Nanobody mutants against a NifU N-terminal domain protein

The target is a NIF system FeS cluster assembly NifU N-terminal domain-containing protein, possibly just one domain of it: MNDIYQELIMEHARNPRNVGVIRGAKKILAKNPFCGDEAEIYLKIKNNKVIDIKYQIQGCILSRASLSIFSEYIKGKSTSAVSKIKDEDIFKMIGGTPSPSRQKCVLFGCEAIHANLDTWPKKNPSTRLMTRRSQK

The starting binder is a 118-residue nanobody: EVQLQESGGGLVQAGGSLRLSCAASGSIFSNKMMGWYRQAPGKQREVVAVITTRGRASYVDSVKGRFTISRDNAKNTVYLQMNSLKPEDTAVYYCNVIKGGLFEPKEWGKGTLVTVSS

Backbone model:
Amino acid sequence: MNDIYQELIMEHARNPRNVGVIRGAKKILAKNPFCGDEAEIYLKIKNNKVIDIKYQIQGCILSRASLSIFSEYIKGKSTSAVSKIKDEDIFKMIGGTPSPSRQKCVLFGCEAIHANLDTWPKKNPSTRLMTRRSQK
Amino acid sequence: EVQLQESGGGLVQAGGSLRLSCAASGSIFSNKMMGWYRQAPGKQREVVAVITTRGRASYVDSVKGRFTISRDNAKNTVYLQMNSLKPEDTAVYYCNVIKGGLFEPKEWGKGTLVTVSS
């Protein structure tokens, strides 16, 4: 089985999916402080679904492949489904749990997306107005 | 959206050969990694072989040297040549687009049944 996962990783490193920007979308900044990997991630969310994702990344093979795989995985999913994705699910997608020093290479993009989805503004005008009033 | 139709299954004696076909319809075949999977009775679906956008192939150990995955992007078709078939290869065979992880496809075709008799 390792050969198939190695092929998946190398395919995504050599032919990354969803590289780019979405004009007008919120920019999510992701950084891995241990190895200096950085990414800018753009989401387009409509009706609580991730209808588009683009990103730009500077990083190692594993970080580039992992974000490419993850971007394909979440495109078309509901925001609630994306929020339920656990670290172990992501490790399984790449063929197993990396060493502790490599885990952030795999996870830093997903972690940034999760943090921003938890606070993603709802586009319902009544909900937005109620939230502002309840803070008083 | 890609729709997939598997064909080429049948009953064959051990040691025999079959060639499976997977016809894809939809807009973007040539930029997709593709896989063949199988599900034996009472077992979970497993990946058998994958092929990259550029035609590199990889296999699970149990089929290496016996099975060959290939693609014809002009025909939007993926093939699985199965040689030296064993009774353990008996399963329903499925193809799919690999989108994210290997087991994340949501939609599956009906598959094609391969029965290998001893």

The site is largely helical. On the target, I4, Y5, L8, I69, Y73 and M93 offer nonpolar surface, D3, E7, E11 and E72 are acidic, and H12, R14 and the loop residues N15 and R17 add polar groups. Numbering is sequential along each chain rather than by an antibody scheme. Mutations are always in the binder, and each mutant is made from and compared with the incumbent, the best design so far. All structures and binding effects here are computed, not measured.

1. Problem: Up, down or flat: predicted binding after T52->S/T53->S/R54->E in CDR2? Solution: Up, and this becomes the incumbent. S53 keeps the threonine's hydrogen bonds to target E11 and N15 and adds a backbone bond to E11, while S52 sits more loosely against target E7 and E11. R54 had no steady partner; E54 grazes target R14 and N15. An acid plausibly suits R14 better, though no mutation is isolated.

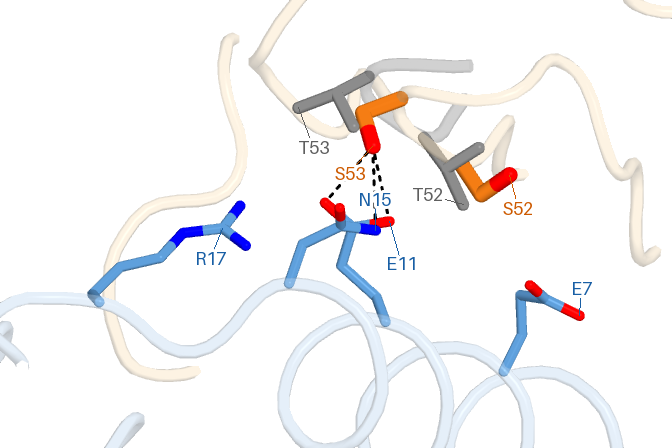
T53->S and T52->S near target E7, E11, N15 and R17, with old side chains gray, new ones orange and target residues blue. These views use one predicted model apiece and draw its polar contacts as dashes; the text counts only contacts that most of the models share.

2. Problem: Does K32->N/K99->R strengthen predicted binding? Solution: Yes, and both are kept. In CDR3, K99 lay against target E72; R99 adds a salt bridge there and backbone hydrogen bonds to target H12 and R17, despite positive neighbors. In CDR1, N32 brushes target E11 and R17, where K32 made no steady contact. Binder G100 switches its backbone bond from target E72 to H12, and binder N31 and I98 gain bonds to target N15 and R17, respectively. This backbone network may explain the gain.

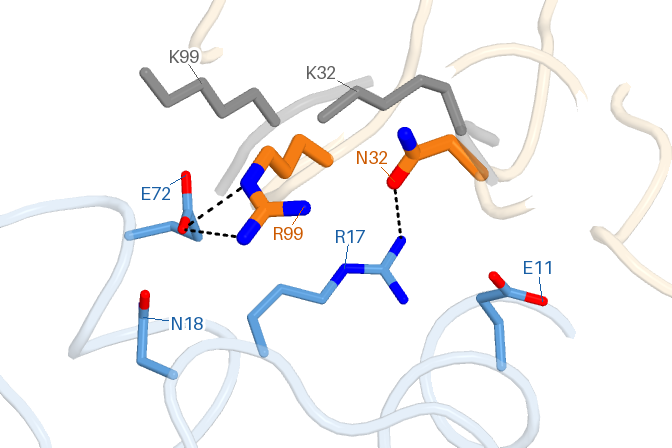
K99->R and K32->N with target E11, R17, N18 and E72.

3. Problem: Indicate whether M33->F/L102->V/E104->K raises, lowers or preserves predicted binding. Solution: It lowers it sharply. In CDR1, F33 covers target E7, L8 and E11 as methionine did. In CDR3, V102 abandons leucine's patch on target I4, Y5 and L8 for Y73, and K104 loses glutamate's hold on target E72 and Y73. The CDR3 losses look the likelier cause.

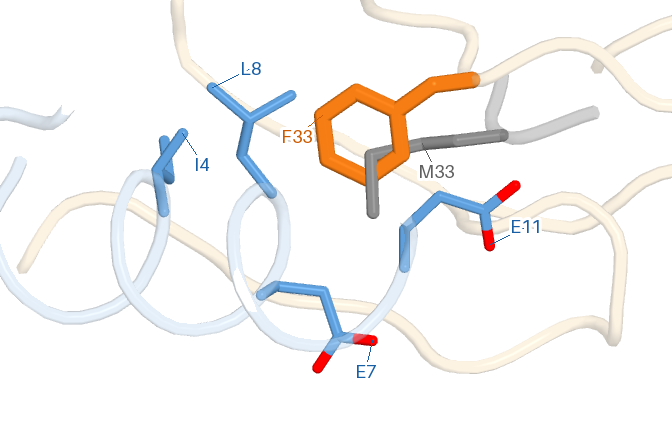
M33->F beside target I4, E7, L8 and E11.

4. Problem: Up, down or flat: predicted binding after R56->K/R99->D/G100->H? Solution: Far down. K56 preserves the salt bridge to target E7. D99 pairs with target R17, but puts negative charge beside target E72, formerly arginine's partner. H100 leans on target E72 and Y73 instead of bonding to H12. The backbone network unravels, probably costing more than the new contacts supply.

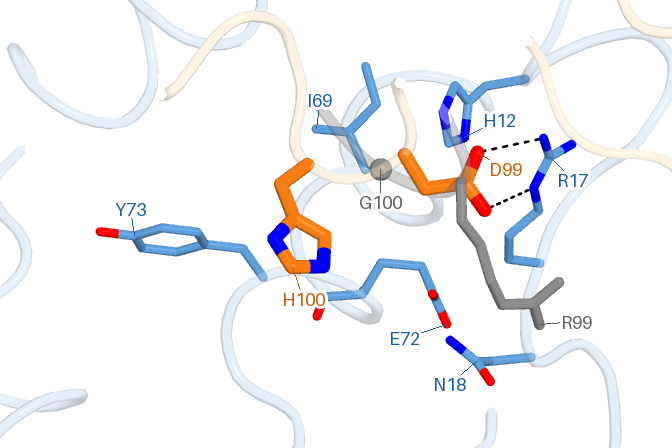
R99->D and G100->H among target H12, R17, N18, I69, E72 and Y73.

5. Problem: Does S52->W/I98->Q strengthen predicted binding? Solution: No, it becomes much weaker, and the model cannot place the binder reliably. S52 sat close to target E7 and E11, and I98 bonded through its backbone to target R17. Tryptophan may be too large for that spot, but there are no dependable new contacts to confirm it.

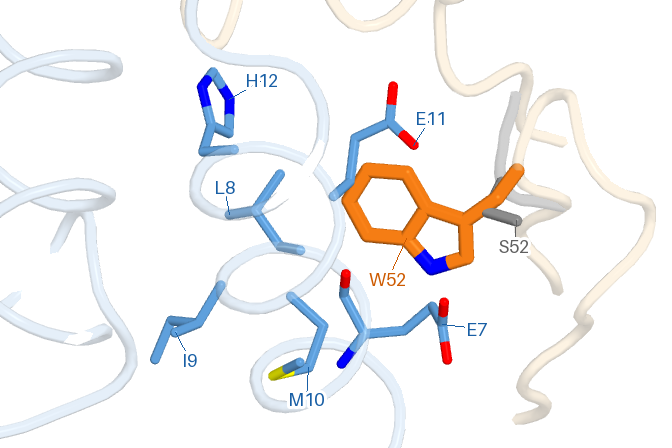
S52->W laid onto the earlier design's pose, with target residues E7 through H12.

6. Problem: Indicate whether M33->R/R56->H/E104->V raises, lowers or preserves predicted binding. Solution: It lowers it greatly, leaving no trustworthy binding arrangement. The mutations replace the methionine on target E7, L8 and E11, the arginine paired with E7, and the glutamate bonded to the backbone of Y73. Any of them could be responsible.

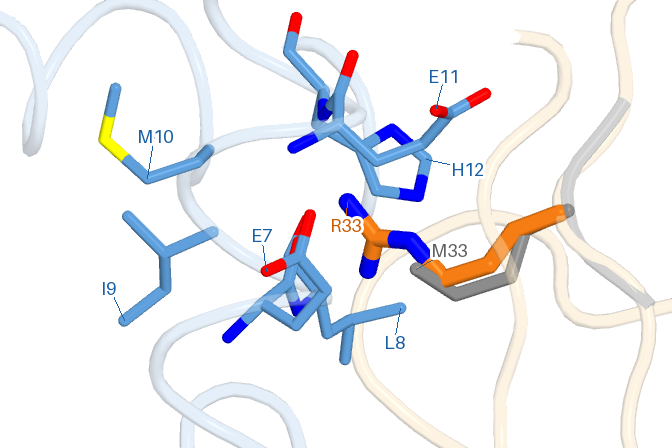
M33->R superimposed on the earlier design's pose, with target residues E7 through H12.

7. Problem: Up, down or flat: predicted binding after N31->R/N32->R/E54->S? Solution: About flat, so the incumbent stays. R31 retains the bond to target N15, which uses the binder's backbone. R32 brings like charge near target R17, S54 loses a faint touch on target R14, and binder R99 loses its links to target H12 and its salt bridge to E72. The contacts do not explain why this costs so little.

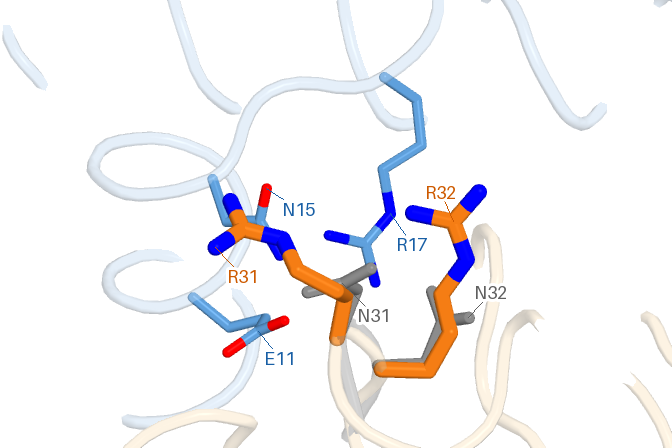
N31->R and N32->R near target E11, N15 and R17.

8. Problem: Does Y59->E/G100->L/L102->H strengthen predicted binding? Solution: No, it gets far weaker. The binder shifts: L100 gives up the bond to target H12 and occupies target Y5 and L8, formerly covered by L102, while H102 only skims target Y73, D89 and K92. In CDR2, E59 loses tyrosine's light contact with target D3 and I4. The rearranged CDR3 seems to unsettle CDR2, where binder V50, R56 and S58 also lose packing.

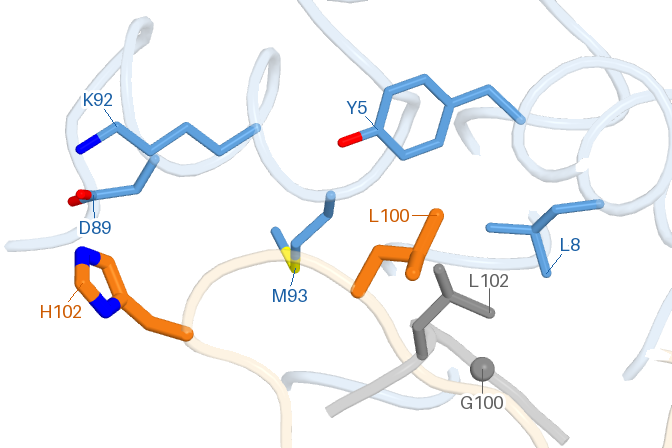
G100->L and L102->H with target Y5, L8, D89, K92 and M93, the old binder laid onto the new pose.

9. Problem: Indicate whether N31->E/M33->R/S53->Y raises, lowers or preserves predicted binding. Solution: It lowers it steeply, and the binder's placement becomes uncertain. N31 bonded to target N15, and S53 to target E11. Tyrosine may crowd the latter spot, and R33, present again, may suit target L8 poorly despite the acids nearby. Neither idea is tested alone.

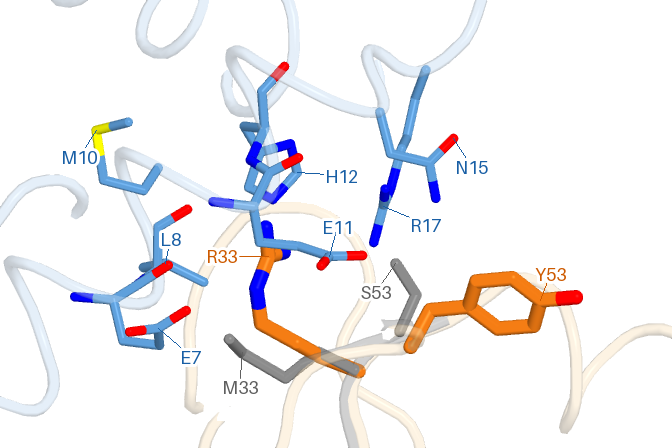
M33->R and S53->Y laid onto the earlier design's pose, with target E7, L8, M10, E11, H12, N15 and R17.

10. Problem: Up, down or flat: predicted binding after Y59->F/G100->L? Solution: Far down. F59 removes only a hydroxyl and still grazes target I4. L100 rests on target E72 and Y73, but backbone bonds to target H12, N15 and R17 disappear. Glycine, having no side chain, probably lets CDR3 approach closely enough to form this network.

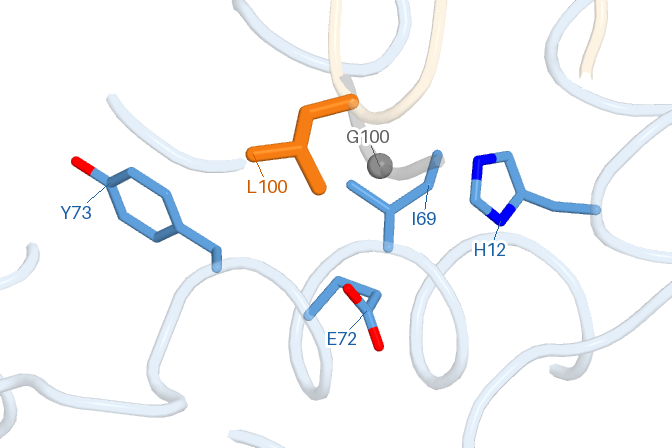
G100->L with target H12, I69, E72 and Y73.

11. Problem: Does R56->W/Y59->W strengthen predicted binding? Solution: No, it gets weaker. W56 only brushes target E7 and R14, so the salt bridge to E7 is gone, and W59 stays marginal beside target I4. Binder E54 gains a salt bridge to target R14 and the backbone bonds reshuffle, apparently without making up the loss.

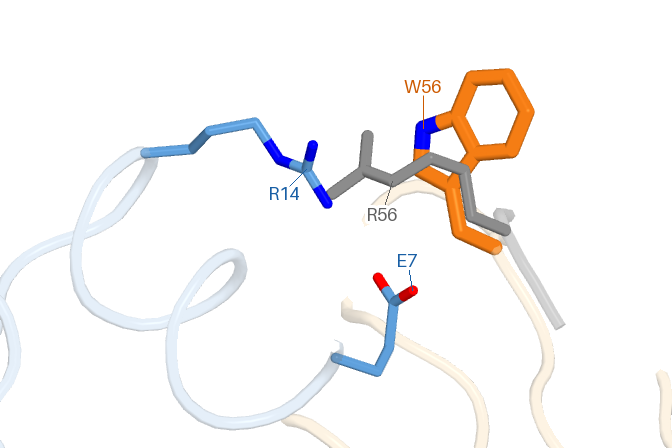
R56->W beside target E7 and R14.

12. Problem: Indicate whether N32->G/R56->T/G101->L raises, lowers or preserves predicted binding. Solution: It lowers it greatly. G32 keeps the same light contacts, and T56 touches target E7 but cannot form arginine's salt bridge. G101 lay lightly by target L8 and I69; L101 reaches target I4 and Y5, while binder V47 loses I4 and backbone bonds to target N15 and R17 break. Both the lost charge and the added bulk may contribute.

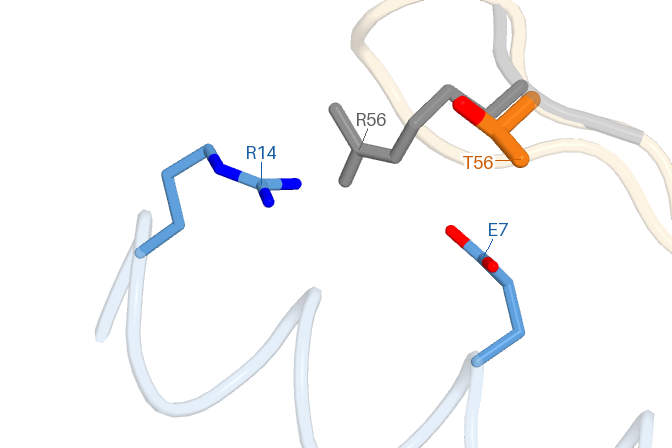
R56->T next to target E7 and R14.

13. Problem: Up, down or flat: predicted binding after M33->V/S53->L/G100->I? Solution: Far down. The shorter V33 no longer reaches target E7, and L53, lacking a hydroxyl, loses the bonds to target E11. I100 trades the bond to target H12 for contact with Y5, L8 and I69, and the binder moves. Added nonpolar contact seems a poor substitute for these hydrogen bonds.

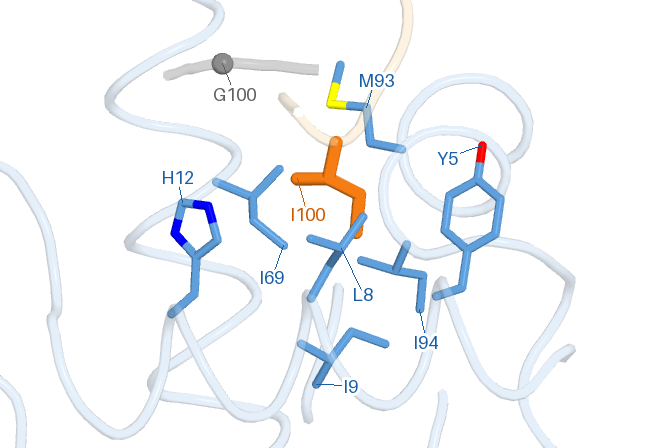
G100->I with target Y5, L8, I9, H12, I69, M93 and I94, the old binder laid onto the new pose.

14. Problem: Does I28->T/N31->R/E104->F strengthen predicted binding? Solution: Yes, and all three carry forward in a new incumbent. Position 28 has no steady contact either way, and R31 keeps the backbone bond to target N15. F104 gives up glutamate's hydrogen bond to target Y73 but spreads across target I69, E72, Y73 and M93. An aromatic ring on this mostly nonpolar patch is the likeliest benefit, although binder E54 also gains a salt bridge to target R14.

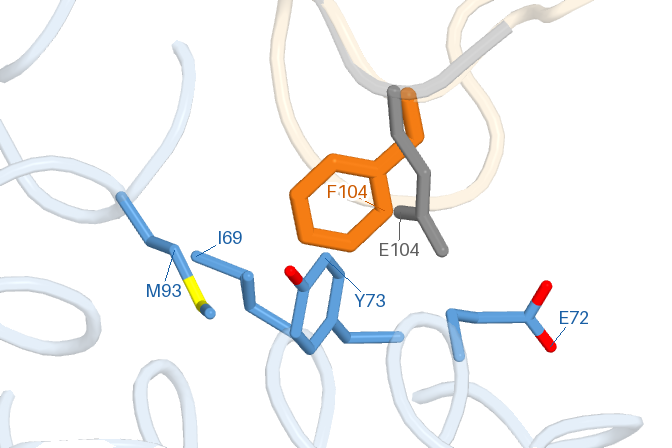
E104->F against target I69, E72, Y73 and M93.

15. Problem: Indicate whether S52->Q/Y59->R/I98->S raises, lowers or preserves predicted binding. Solution: It lowers it sharply, and no dependable complex emerges. S52 nestled against target E7, Y59 grazed target D3 and I4, and I98 bonded to target R17. As in mutant 5, position 52 grows while I98 turns polar, so crowding and loss of the isoleucine cannot be told apart.

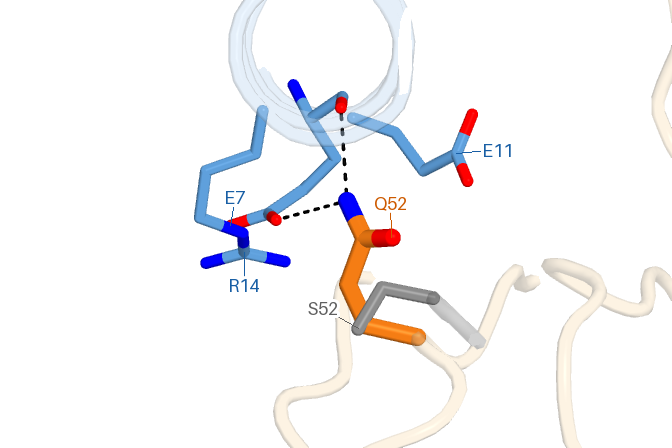
S52->Q near target E7, E11 and R14.

16. Problem: Up, down or flat: predicted binding after S53->T/E54->R/F104->I? Solution: Down. T53 retains serine's hydrogen bonds to target E11. However, R54 turns the salt bridge with target R14 into a meeting of like charges, and I104 makes no steady contact with the patch phenylalanine covered. Those two changes are the more plausible causes.

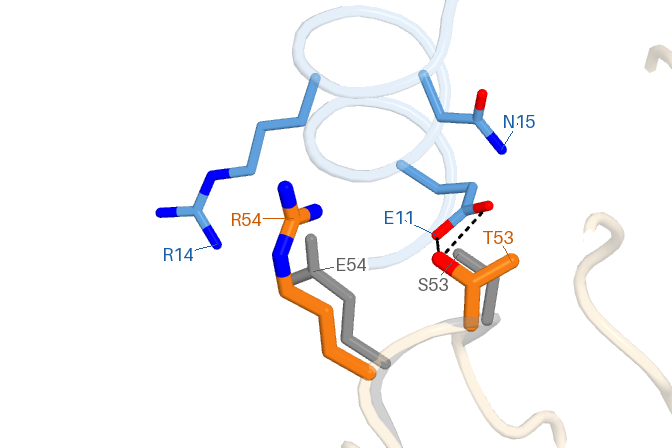
S53->T and E54->R with target E11, R14 and N15.

17. Problem: Does S53->E/E54->Y/G101->L strengthen predicted binding? Solution: No, it becomes much weaker. E53 reaches target R14 and N15, but sets an acid against target E11, serine's former partner. Y54 swaps the salt bridge to R14 for a hydrogen bond and packing, and L101 moves from target L8 and I69 to Y73. Repulsion from E11 and bulk in CDR3 are both candidates.

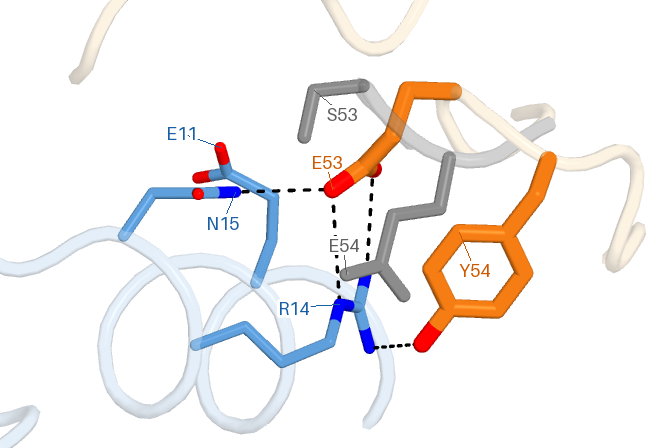
S53->E and E54->Y by target E11, R14 and N15.

18. Problem: Indicate whether S52->D/E54->K raises, lowers or preserves predicted binding. Solution: It lowers it greatly. K54 loses target R14, and D52 takes over that salt bridge, but presses its charge against target E7 and E11. CDR3 also loses backbone bonds to target H12 and R17. An acid appears to fit at 54, but not between the target's two glutamates.

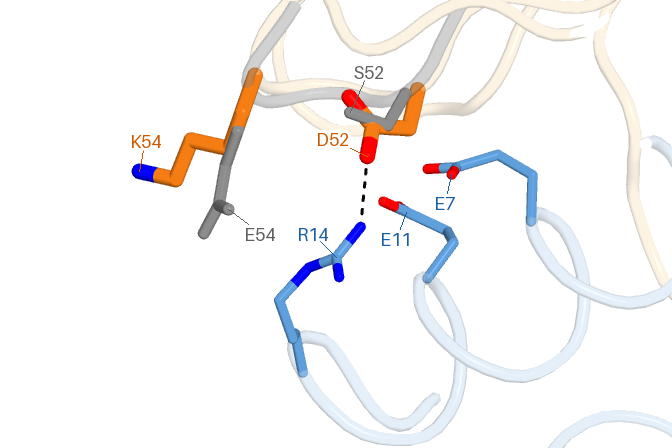
S52->D and E54->K with target E7, E11 and R14.

The best design is mutant 14, predicted to bind far better than the start. It carries I28->T/N31->R/K32->N/T52->S/T53->S/R54->E/K99->R/E104->F, and its modelled interface is confident: EVQLQESGGGLVQAGGSLRLSCAASGSTFSRNMMGWYRQAPGKQREVVAVISSEGRASYVDSVKGRFTISRDNAKNTVYLQMNSLKPEDTAVYYCNVIRGGLFFPKEWGKGTLVTVSS

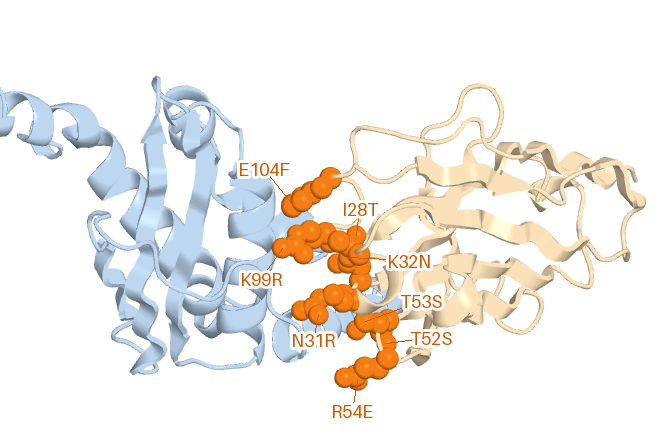
The final complex, with the target pale blue, the binder pale orange and side chains that differ from the start as orange spheres.

Since mutations always come in groups, what this target wants is inferred. The predictions favor nonpolar cover for the target's helices: binder M33 over target E7, L8 and E11, L102 on target I4, Y5 and L8, V47 and V50 by target I4, and aromatic F104 across target I69, E72, Y73 and M93. They favor matched charges, with binder R56 against target E7, E54 against R14, R99 against E72 and framework K64 against D3. They also favor a small neutral residue at 52, a small hydroxyl side chain at 53 for target E11, and backbone bonds from binder positions 31 and 98 to 100 to target H12, N15 and R17.

The predictions disfavor bulk or acids at 52 and 53, positive charge at 54, an acid at 99, and large side chains in place of G100 or G101. Every mutant replacing M33, R56, Y59, I98 or L102 is also predicted to bind worse, so those are best left alone, even where their own share of the loss is unclear.